# Minibinder variants against Roseomonas thiol reductase thioredoxin

The target was thiol reductase thioredoxin from Roseomonas.

Target sequence: MASIIAFSAFGRLPMRPVTDPELDSVLAESAPGEVSILYLWGSRCADCDAVRTALRSKPESFRWPGVRWLESDLRDDLRLATRFGLLGIPAFLIFAGRRPRGRITGWPGVPTFTRLVGEQLQRLH

Starting minibinder sequence: MKKISVREALSQPVEPVFVPDDERDRVIQQELRDGEYVVYYDRKTGEVYISEASEAEEVKKYLKA

Predicted complex (target, then binder):
Amino acid sequence: MASIIAFSAFGRLPMRPVTDPELDSVLAESAPGEVSILYLWGSRCADCDAVRTALRSKPESFRWPGVRWLESDLRDDLRLATRFGLLGIPAFLIFAGRRPRGRITGWPGVPTFTRLVGEQLQRLH
Amino acid sequence: MKKISVREALSQPVEPVFVPDDERDRVIQQELRDGEYVVYYDRKTGEVYISEASEAEEVKKYLKA
Repeated sequence: MASIIAFSAFGRLPMRPVTDPELDSVLAESAPGEVSILYLWGSRCADCDAVRTALRSKPESFRWPGVRWLESDLRDDLRLATRFGLLGIPAFLIFAGRRPRGRITGWPGVPTFTRLVGEQLQRLH
Repeated sequence: MKKISVREALSQPVEPVFVPDDERDRVIQQELRDGEYVVYYDRKTGEVYISEASEAEEVKKYLKA
């Protein structure tokens, strides 16, 4: 058992891996005003490949003050898909602290993705 | 209307969209990229369905009954 949190390296954007049993406590660790974006991905997912490419080529497009990244690999563990009623991947669940605020399902490309996230961050302030 | 598994739902070529999360909504739906099909998740049962888009109003009525 690791004594530190291992971060997944998605194109130099650190993401904390989480599973369904861990999620509530991880969200409870949020700093005041912190937003968590949970990236859910899996196998046979061309749009997940597109996300990976975008993260590698444009990592600064995914960094906002007060936003941390979580990720969950759904290849062999569908519990979060069932819990949140996912109807496709990639999926990006947005939490303000423990409170779910919404989701982006599918990959709309970097400009649209960053605009949608930016709009949600602005509404939270 | 056809019941499908969660894994089949995840493989659908969905139309990218932002959806506000309202936990009181019983049925979540998502149009597929081709515009001919809609996928539904019933929060109360945990079951997933797919139908032709032309059937969407009938499917929603059935799932809310």

All structures and binding changes described here were computed predictions, not measurements.

## D21W

D21W was annotated as neutral for predicted affinity, so the starting design remained the running best. In a binder loop, D21 had rested against target P100 and R101 and formed a backbone-to-backbone hydrogen bond with R101. Tryptophan kept these contacts and also reached target F84, while binder R43 no longer sat close to the like-charged target R103. Both changes looked favorable, and the contacts did not explain why they brought no gain.

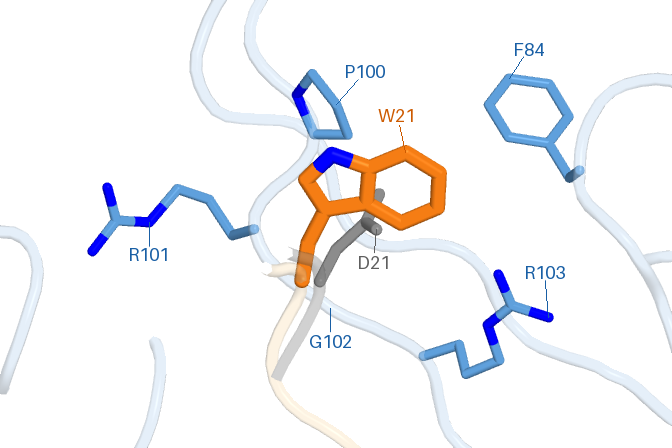
Binder mutation D21W, with the old side chain in gray, the new one in orange, and target F84 and P100 to R103 in blue. Each close-up shows one of several predicted models, with close polar atoms joined by dashes; the text goes by what most predictions agree on, which may be fewer bonds.

## F18R

Bearing the F18R mutation, the binder was predicted to bind the target far less strongly. F18, on the binder's first strand, had lain across target strand residues G102, R103 and I104 and reached L116 and Q120 on a target helix. The arginine variant could not be placed reliably on the target. A plausible reading was that a flexible, charged side chain replaced the flat ring poorly on this partly hydrophobic surface, especially near the positive target R103.

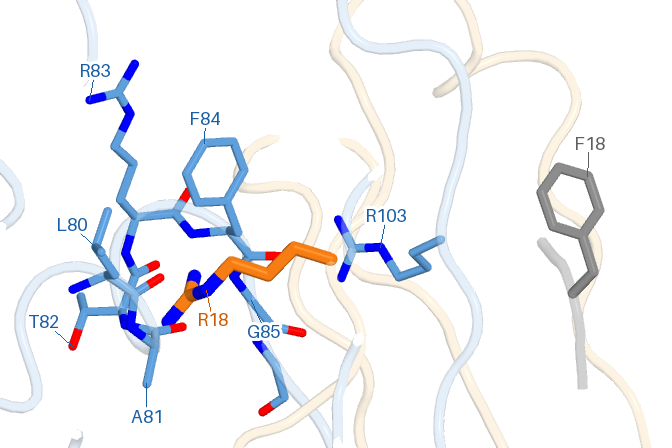
Binder mutation F18R, overlaid on the earlier design's pose, with target L80 to L86 and R103.

## V17Y

With V17Y in place, modelled binding was weaker than for the running best. V17, also on the first strand, had paired its backbone with that of target T105, and the variant had no dependable bound arrangement. Tyrosine can make the same backbone bond, so that contact alone did not explain the loss. The compact, branched valine may simply have fitted the paired strands better than a large ring.

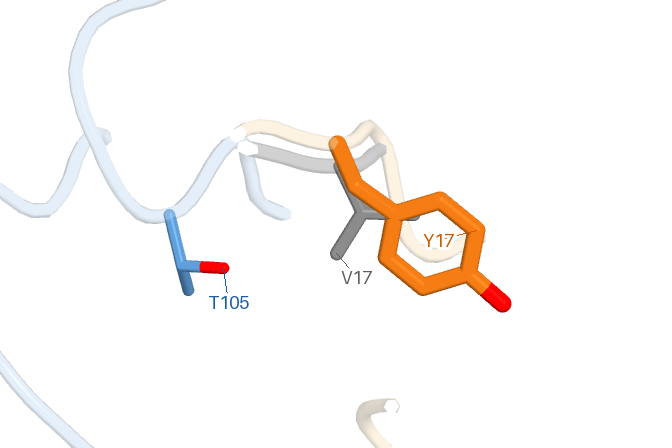
Binder mutation V17Y beside target T105.

## V6H, F18Y and I28L

Together, V6H, F18Y and I28L appeared strongly detrimental to predicted binding. V6 on the binder's first helix had touched target A81, F18 had covered the target patch around I104 and L116, and I28 on the second strand had leaned on target L87. The variant's position on the target was uncertain, leaving no new contacts to compare. Three separate nonpolar contacts were altered at once, two of them by more polar side chains, and the size of the loss could not be assigned to any one mutation.

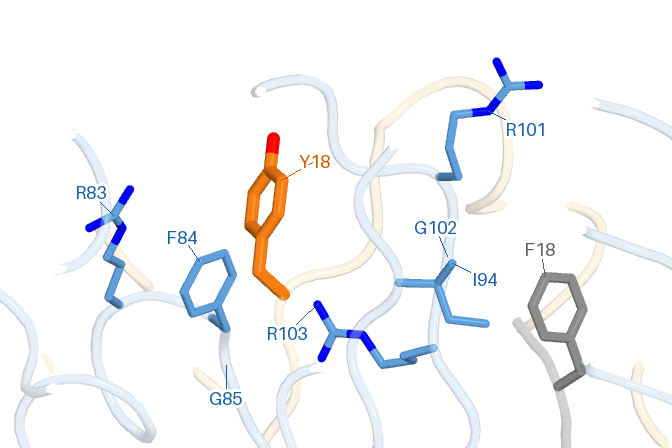
Binder mutation F18Y in the triple variant, overlaid on the earlier design's pose, with target residues including F84, I94 and R101 to R103.

## V19A, D42S and V48I

For V19A, D42S and V48I, the computed call was far worse. V19 on the binder's first strand had shared a backbone hydrogen bond with target R103. D42 on the third strand had made no lasting contact, and V48 on the fourth had only grazed target L87. No trustworthy complex emerged for the variant. Alanine favors strands less than valine does and might have loosened the pairing, although the other two mutations could also have disturbed the binder's fold.

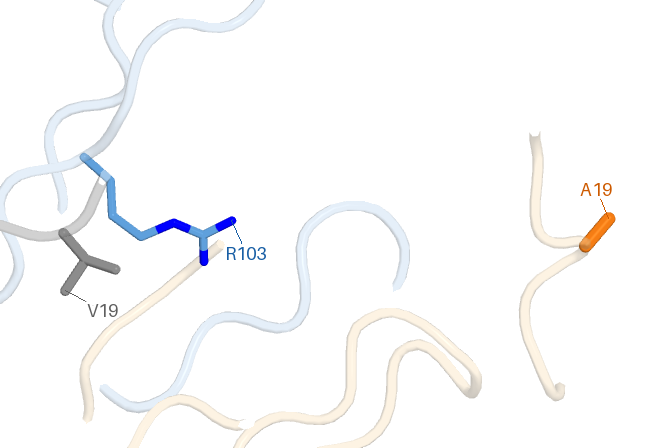
Binder mutation V19A, overlaid on the earlier design's pose, beside target R103.

## E23H

For predicted binding to the target, E23H was neutral, and it was not carried forward. E23, in a binder loop, had just brushed target P100, and histidine made no consistent contact with the target. The position probably lay too far toward the rim of the interface for the loss of its negative charge to matter.

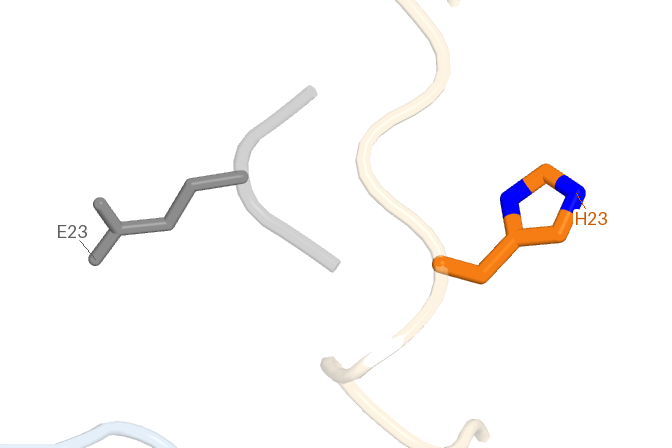
Binder mutation E23H, with the old binder overlaid on the new pose and no target residue near enough to be drawn.

## F18Y

On its own, F18Y was annotated as reducing predicted affinity. The mutation added only a hydroxyl to the ring that had lain against target G102 to I104, L116 and Q120, yet the variant could not be positioned with confidence. The loss was smaller than with arginine, suggesting that the ring retained some value. A hydroxyl is costly to bury without a hydrogen-bond partner, and in this background it may not have found one.

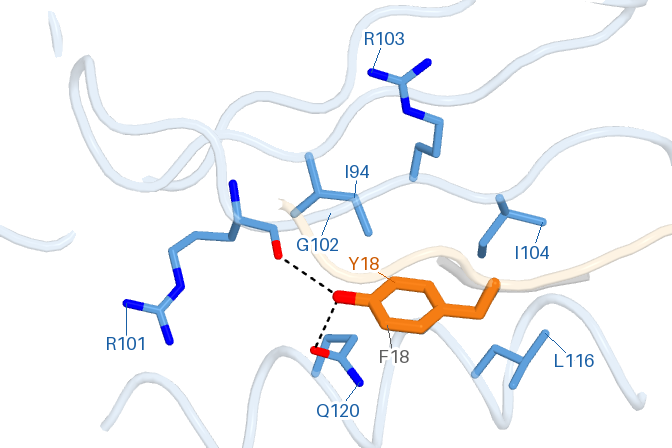
Binder mutation F18Y among target I94, R101 to I104, L116 and Q120.

## P16V

Carrying P16V, the binder was expected to bind much less strongly. P16, in the loop just before the binder's first strand, had nestled against target G106, W107 and P108. With valine there, the binding mode was unresolved. Because valine is nonpolar and similar in size, hydrophobicity alone seemed insufficient. Proline's ring may have matched the shape of this target loop while also holding the binder's backbone ready for strand pairing.

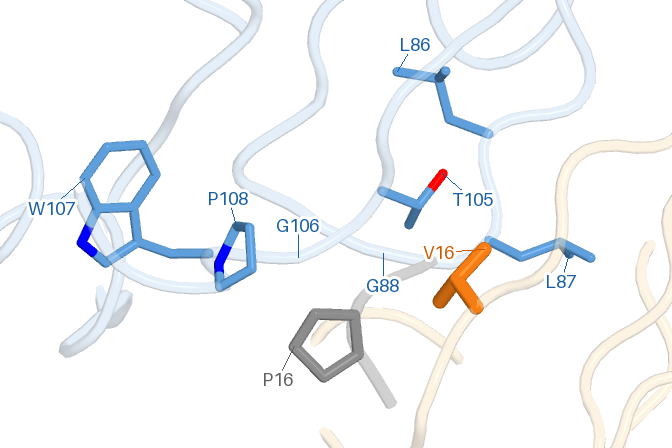
Binder mutation P16V, overlaid on the earlier design's pose, with target L86 to G88 and T105 to P108.

## Q30E

With Q30E in place, predicted binding was far weaker than for the running best. Q30 on the binder's second strand had lain against target L87, whereas the glutamate variant gave no reliable interface. The two side chains have nearly the same shape, which pointed to charge or hydrogen bonding as the cause. A carboxylate is harder to shield from water beside a leucine, and it lacks the amide's ability to donate a hydrogen bond.

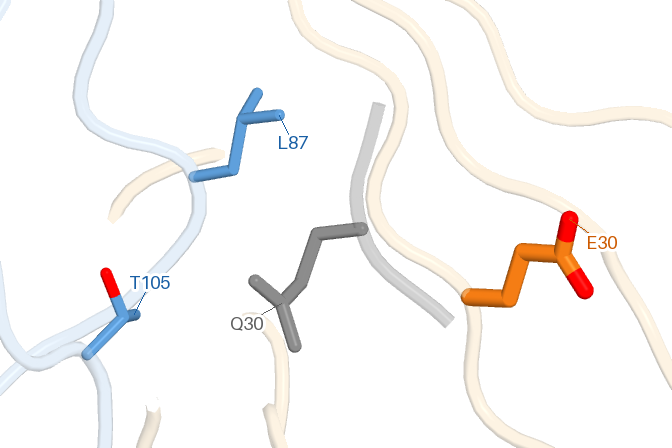
Binder mutation Q30E, overlaid on the earlier design's pose, with target L87 and T105.

## Y41E

Y41E appeared highly detrimental to modelled binding. From the binder's third strand, Y41 had hydrogen-bonded to the backbone of target T82 and pressed against target G85 and L87. Where the variant would sit was unclear. Glutamate probably failed in both roles, since it offered no ring to cover the target loop and no hydroxyl to reach the target backbone.

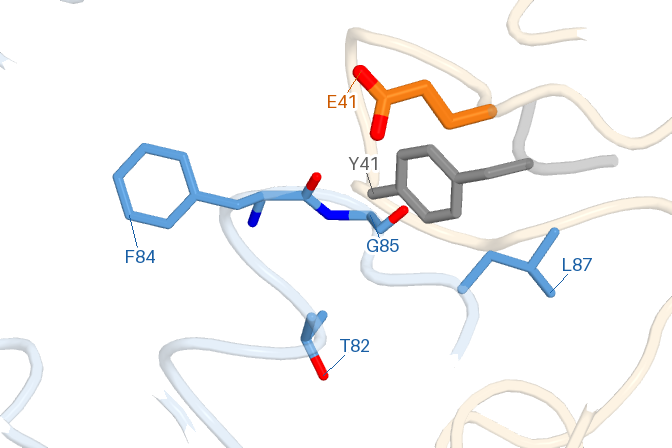
Binder mutation Y41E with target T82, F84, G85 and L87.

## D21P

The predicted call for D21P was worse. Binder D21 had contacted target P100 and R101 and bonded to the R101 backbone, and no convincing placement was found with proline. Proline has no backbone amide hydrogen and restricts the chain's geometry, either of which could have broken that bond. This reading agreed with the tolerance for the much larger tryptophan, which had preserved it.

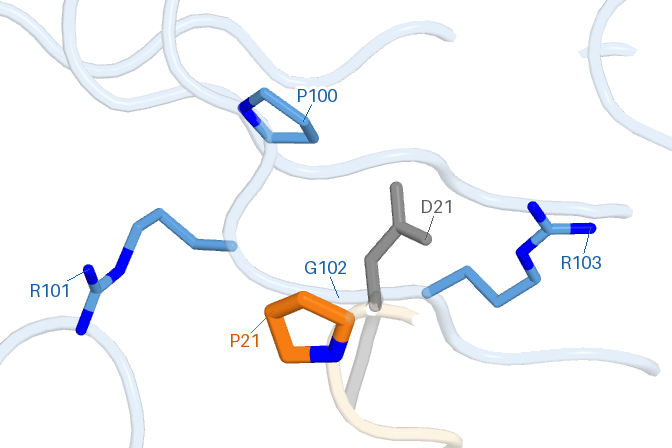
Binder mutation D21P beside target P100, R101, G102 and R103.

## F18D

For computed binding, F18D was severely detrimental. It replaced the ring that had spanned target G102 to I104, L116 and Q120 with a short acid, and the variant had no well-defined bound position. The nearby target R101 and R103 evidently did not make a negative charge welcome. With both charges faring badly at binder position 18, the likely requirement was to cover nonpolar surface.

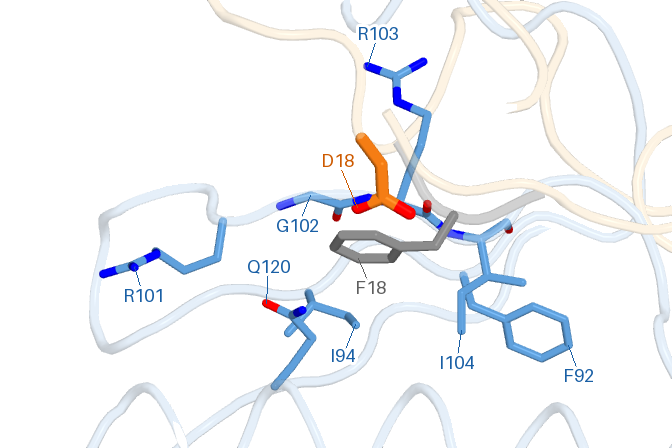
Binder mutation F18D, overlaid on the earlier design's pose, with target F92, I94, R101 to I104 and Q120.

## V6R, Q30K and E57K

The combination of V6R, Q30K and E57K was annotated as sharply reducing predicted affinity. Binder V6 had met target A81 and binder Q30 had met target L87, while E57 on the binder's second helix had no persistent contact. The new complex was too uncertain to read. Long positive side chains at two nonpolar contacts were a plausible cause, as was added positive charge facing an arginine-rich site, but the individual effects could not be separated.

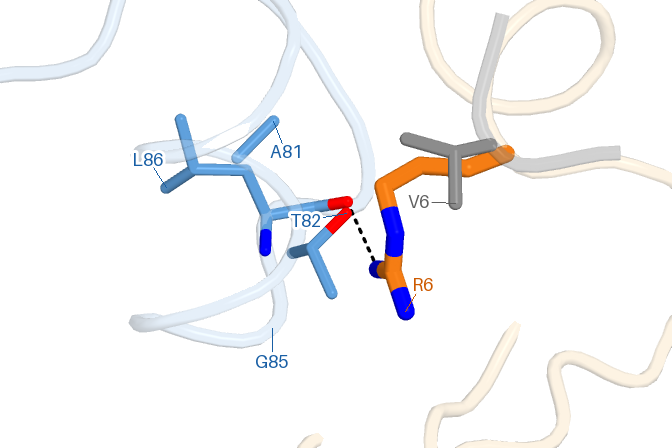
Binder mutation V6R with target A81, T82, G85 and L86.

## F18G

Bearing F18G, the binder was predicted to hold the target far more weakly. Glycine removed the side chain that had bridged the target's G102 to I104 strand and the helix carrying L116 and Q120, and no credible bound structure remained. No charge was introduced, so losing the ring seemed costly in itself, although glycine's flexibility could also have weakened the binder's first strand.

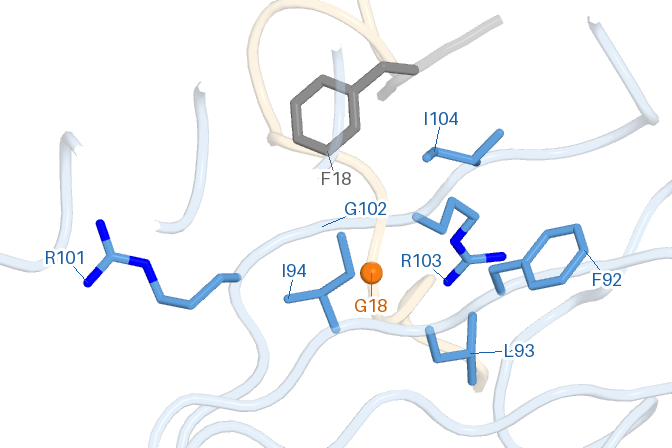
Binder mutation F18G, overlaid on the earlier design's pose, with target F92 to I94 and R101 to I104.

## V6I

With V6I in place, predicted binding was far stronger, and the variant became the running best. Like valine, isoleucine on the binder's first helix rested on target A81. The differences lay elsewhere: binder L10 left target A81 and gained target L87, and binder V48 also settled against L87. One extra carbon may have adjusted how the helix sat, closing nonpolar side chains around the target leucine. These modest shifts only partly accounted for so large a gain.

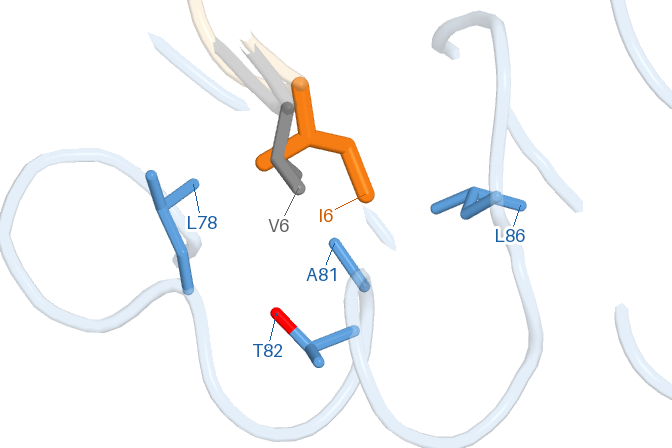
Binder mutation V6I with target L78, A81, T82 and L86.

## D21E

Added to V6I, D21E appeared beneficial to predicted binding and gave the new running best. In the V6I design, binder D21 had still touched target P100 and R101 but had lacked the backbone hydrogen bond to R101. Glutamate kept both contacts and restored the bond. Since the charge was unchanged, the longer side chain may have let the loop adopt a backbone shape better suited to pairing.

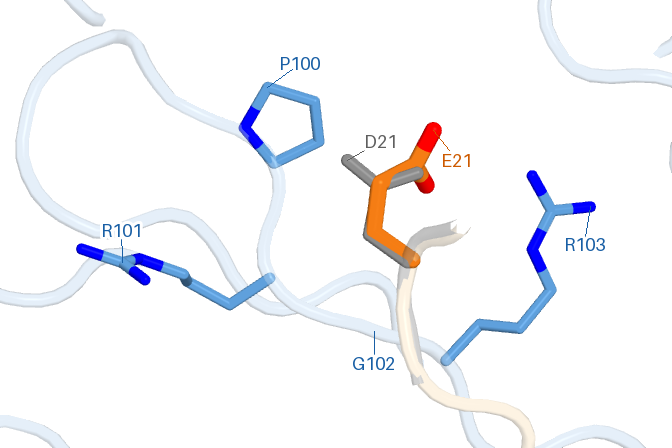
Binder mutation D21E beside target P100, R101, G102 and R103.

## F18Y, E21W and K60I

For F18Y, E21W and K60I together, the computed call was better, and this variant, which retained V6I, became the running best. Binder Y18 kept the ring's contacts with target G102 to I104, L116 and Q120, and added hydrogen bonds to Q120 and the R101 backbone. Binder W21 preserved glutamate's contacts, including the backbone bond, and reached target F84. Position 60, on the binder's second helix, made no regular contact as either lysine or isoleucine.

In the starting design, F18Y had lowered predicted binding and tryptophan at position 21 had made no difference. The tyrosine hydroxyl may have found its partners only once I6 or W21 had altered the fit, but no variant tested that idea, and the gain belonged to the three mutations as a group.

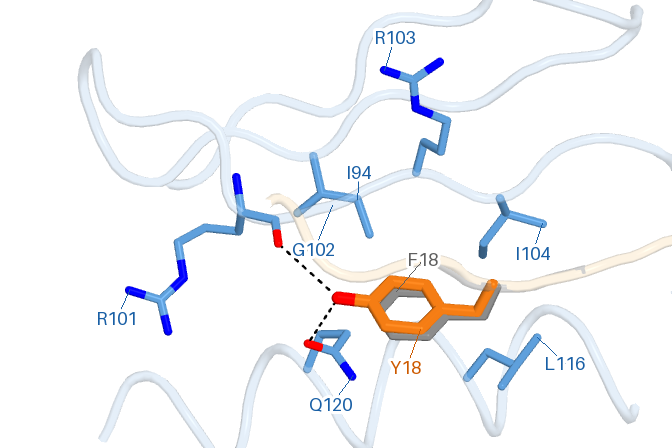
Binder mutation F18Y in the triple variant, with target I94, R101 to I104, L116 and Q120.

## The final design and the target's preferences

The best design overall carried V6I, F18Y, D21W and K60I relative to the start, with tryptophan having replaced the intermediate E21. Its predicted binding was far better than that of the starting design, and its interface was modelled with confidence.

Final sequence: MKKISIREALSQPVEPVYVPWDERDRVIQQELRDGEYVVYYDRKTGEVYISEASEAEEVIKYLKA

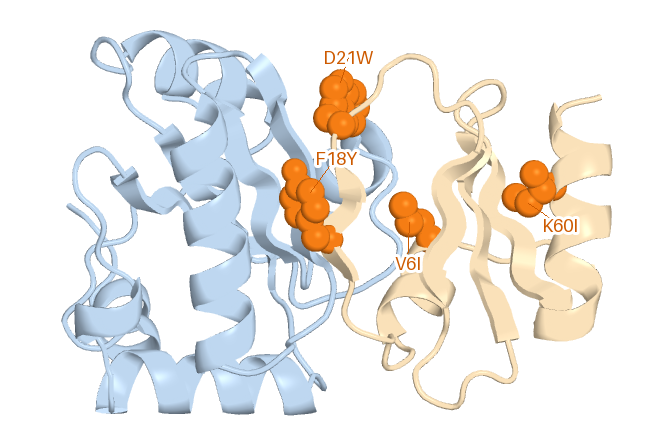
The whole final complex, with the target in pale blue, the binder in pale orange, and the side chains from V6I, F18Y, D21W and K60I as orange spheres.

The predictions favored a binder strand running along the target's strand, with backbone hydrogen bonds from binder positions 17, 19 and 21 to target T105, R103 and R101. Valine was retained at 17 and 19, and proline was preferred at 16, against target G106 to P108. Position 18 called for an aromatic ring over target I104 and L116, with tyrosine succeeding only in the final combination. Position 21 accepted an acid or tryptophan, so its backbone seemed to matter more than its charge.

They also favored uncharged side chains around target A81 and L87. On the binder, this meant isoleucine over valine at 6, glutamine at 30, which in the final design also bonded to target T105, and tyrosine at 41. Binder L10, V14 and V39 added nonpolar contacts, binder R7 bonded to the backbone of target R75, and binder R33 formed a salt bridge with target D47, though none of these was varied.

The predictions weighed against charge or glycine at binder position 18, valine at 16, tyrosine at 17, proline at 21, and glutamate at 30 or 41. Histidine or arginine at 6, alanine at 19 and lysine at 30 were also suspect, though they were seen only alongside other mutations.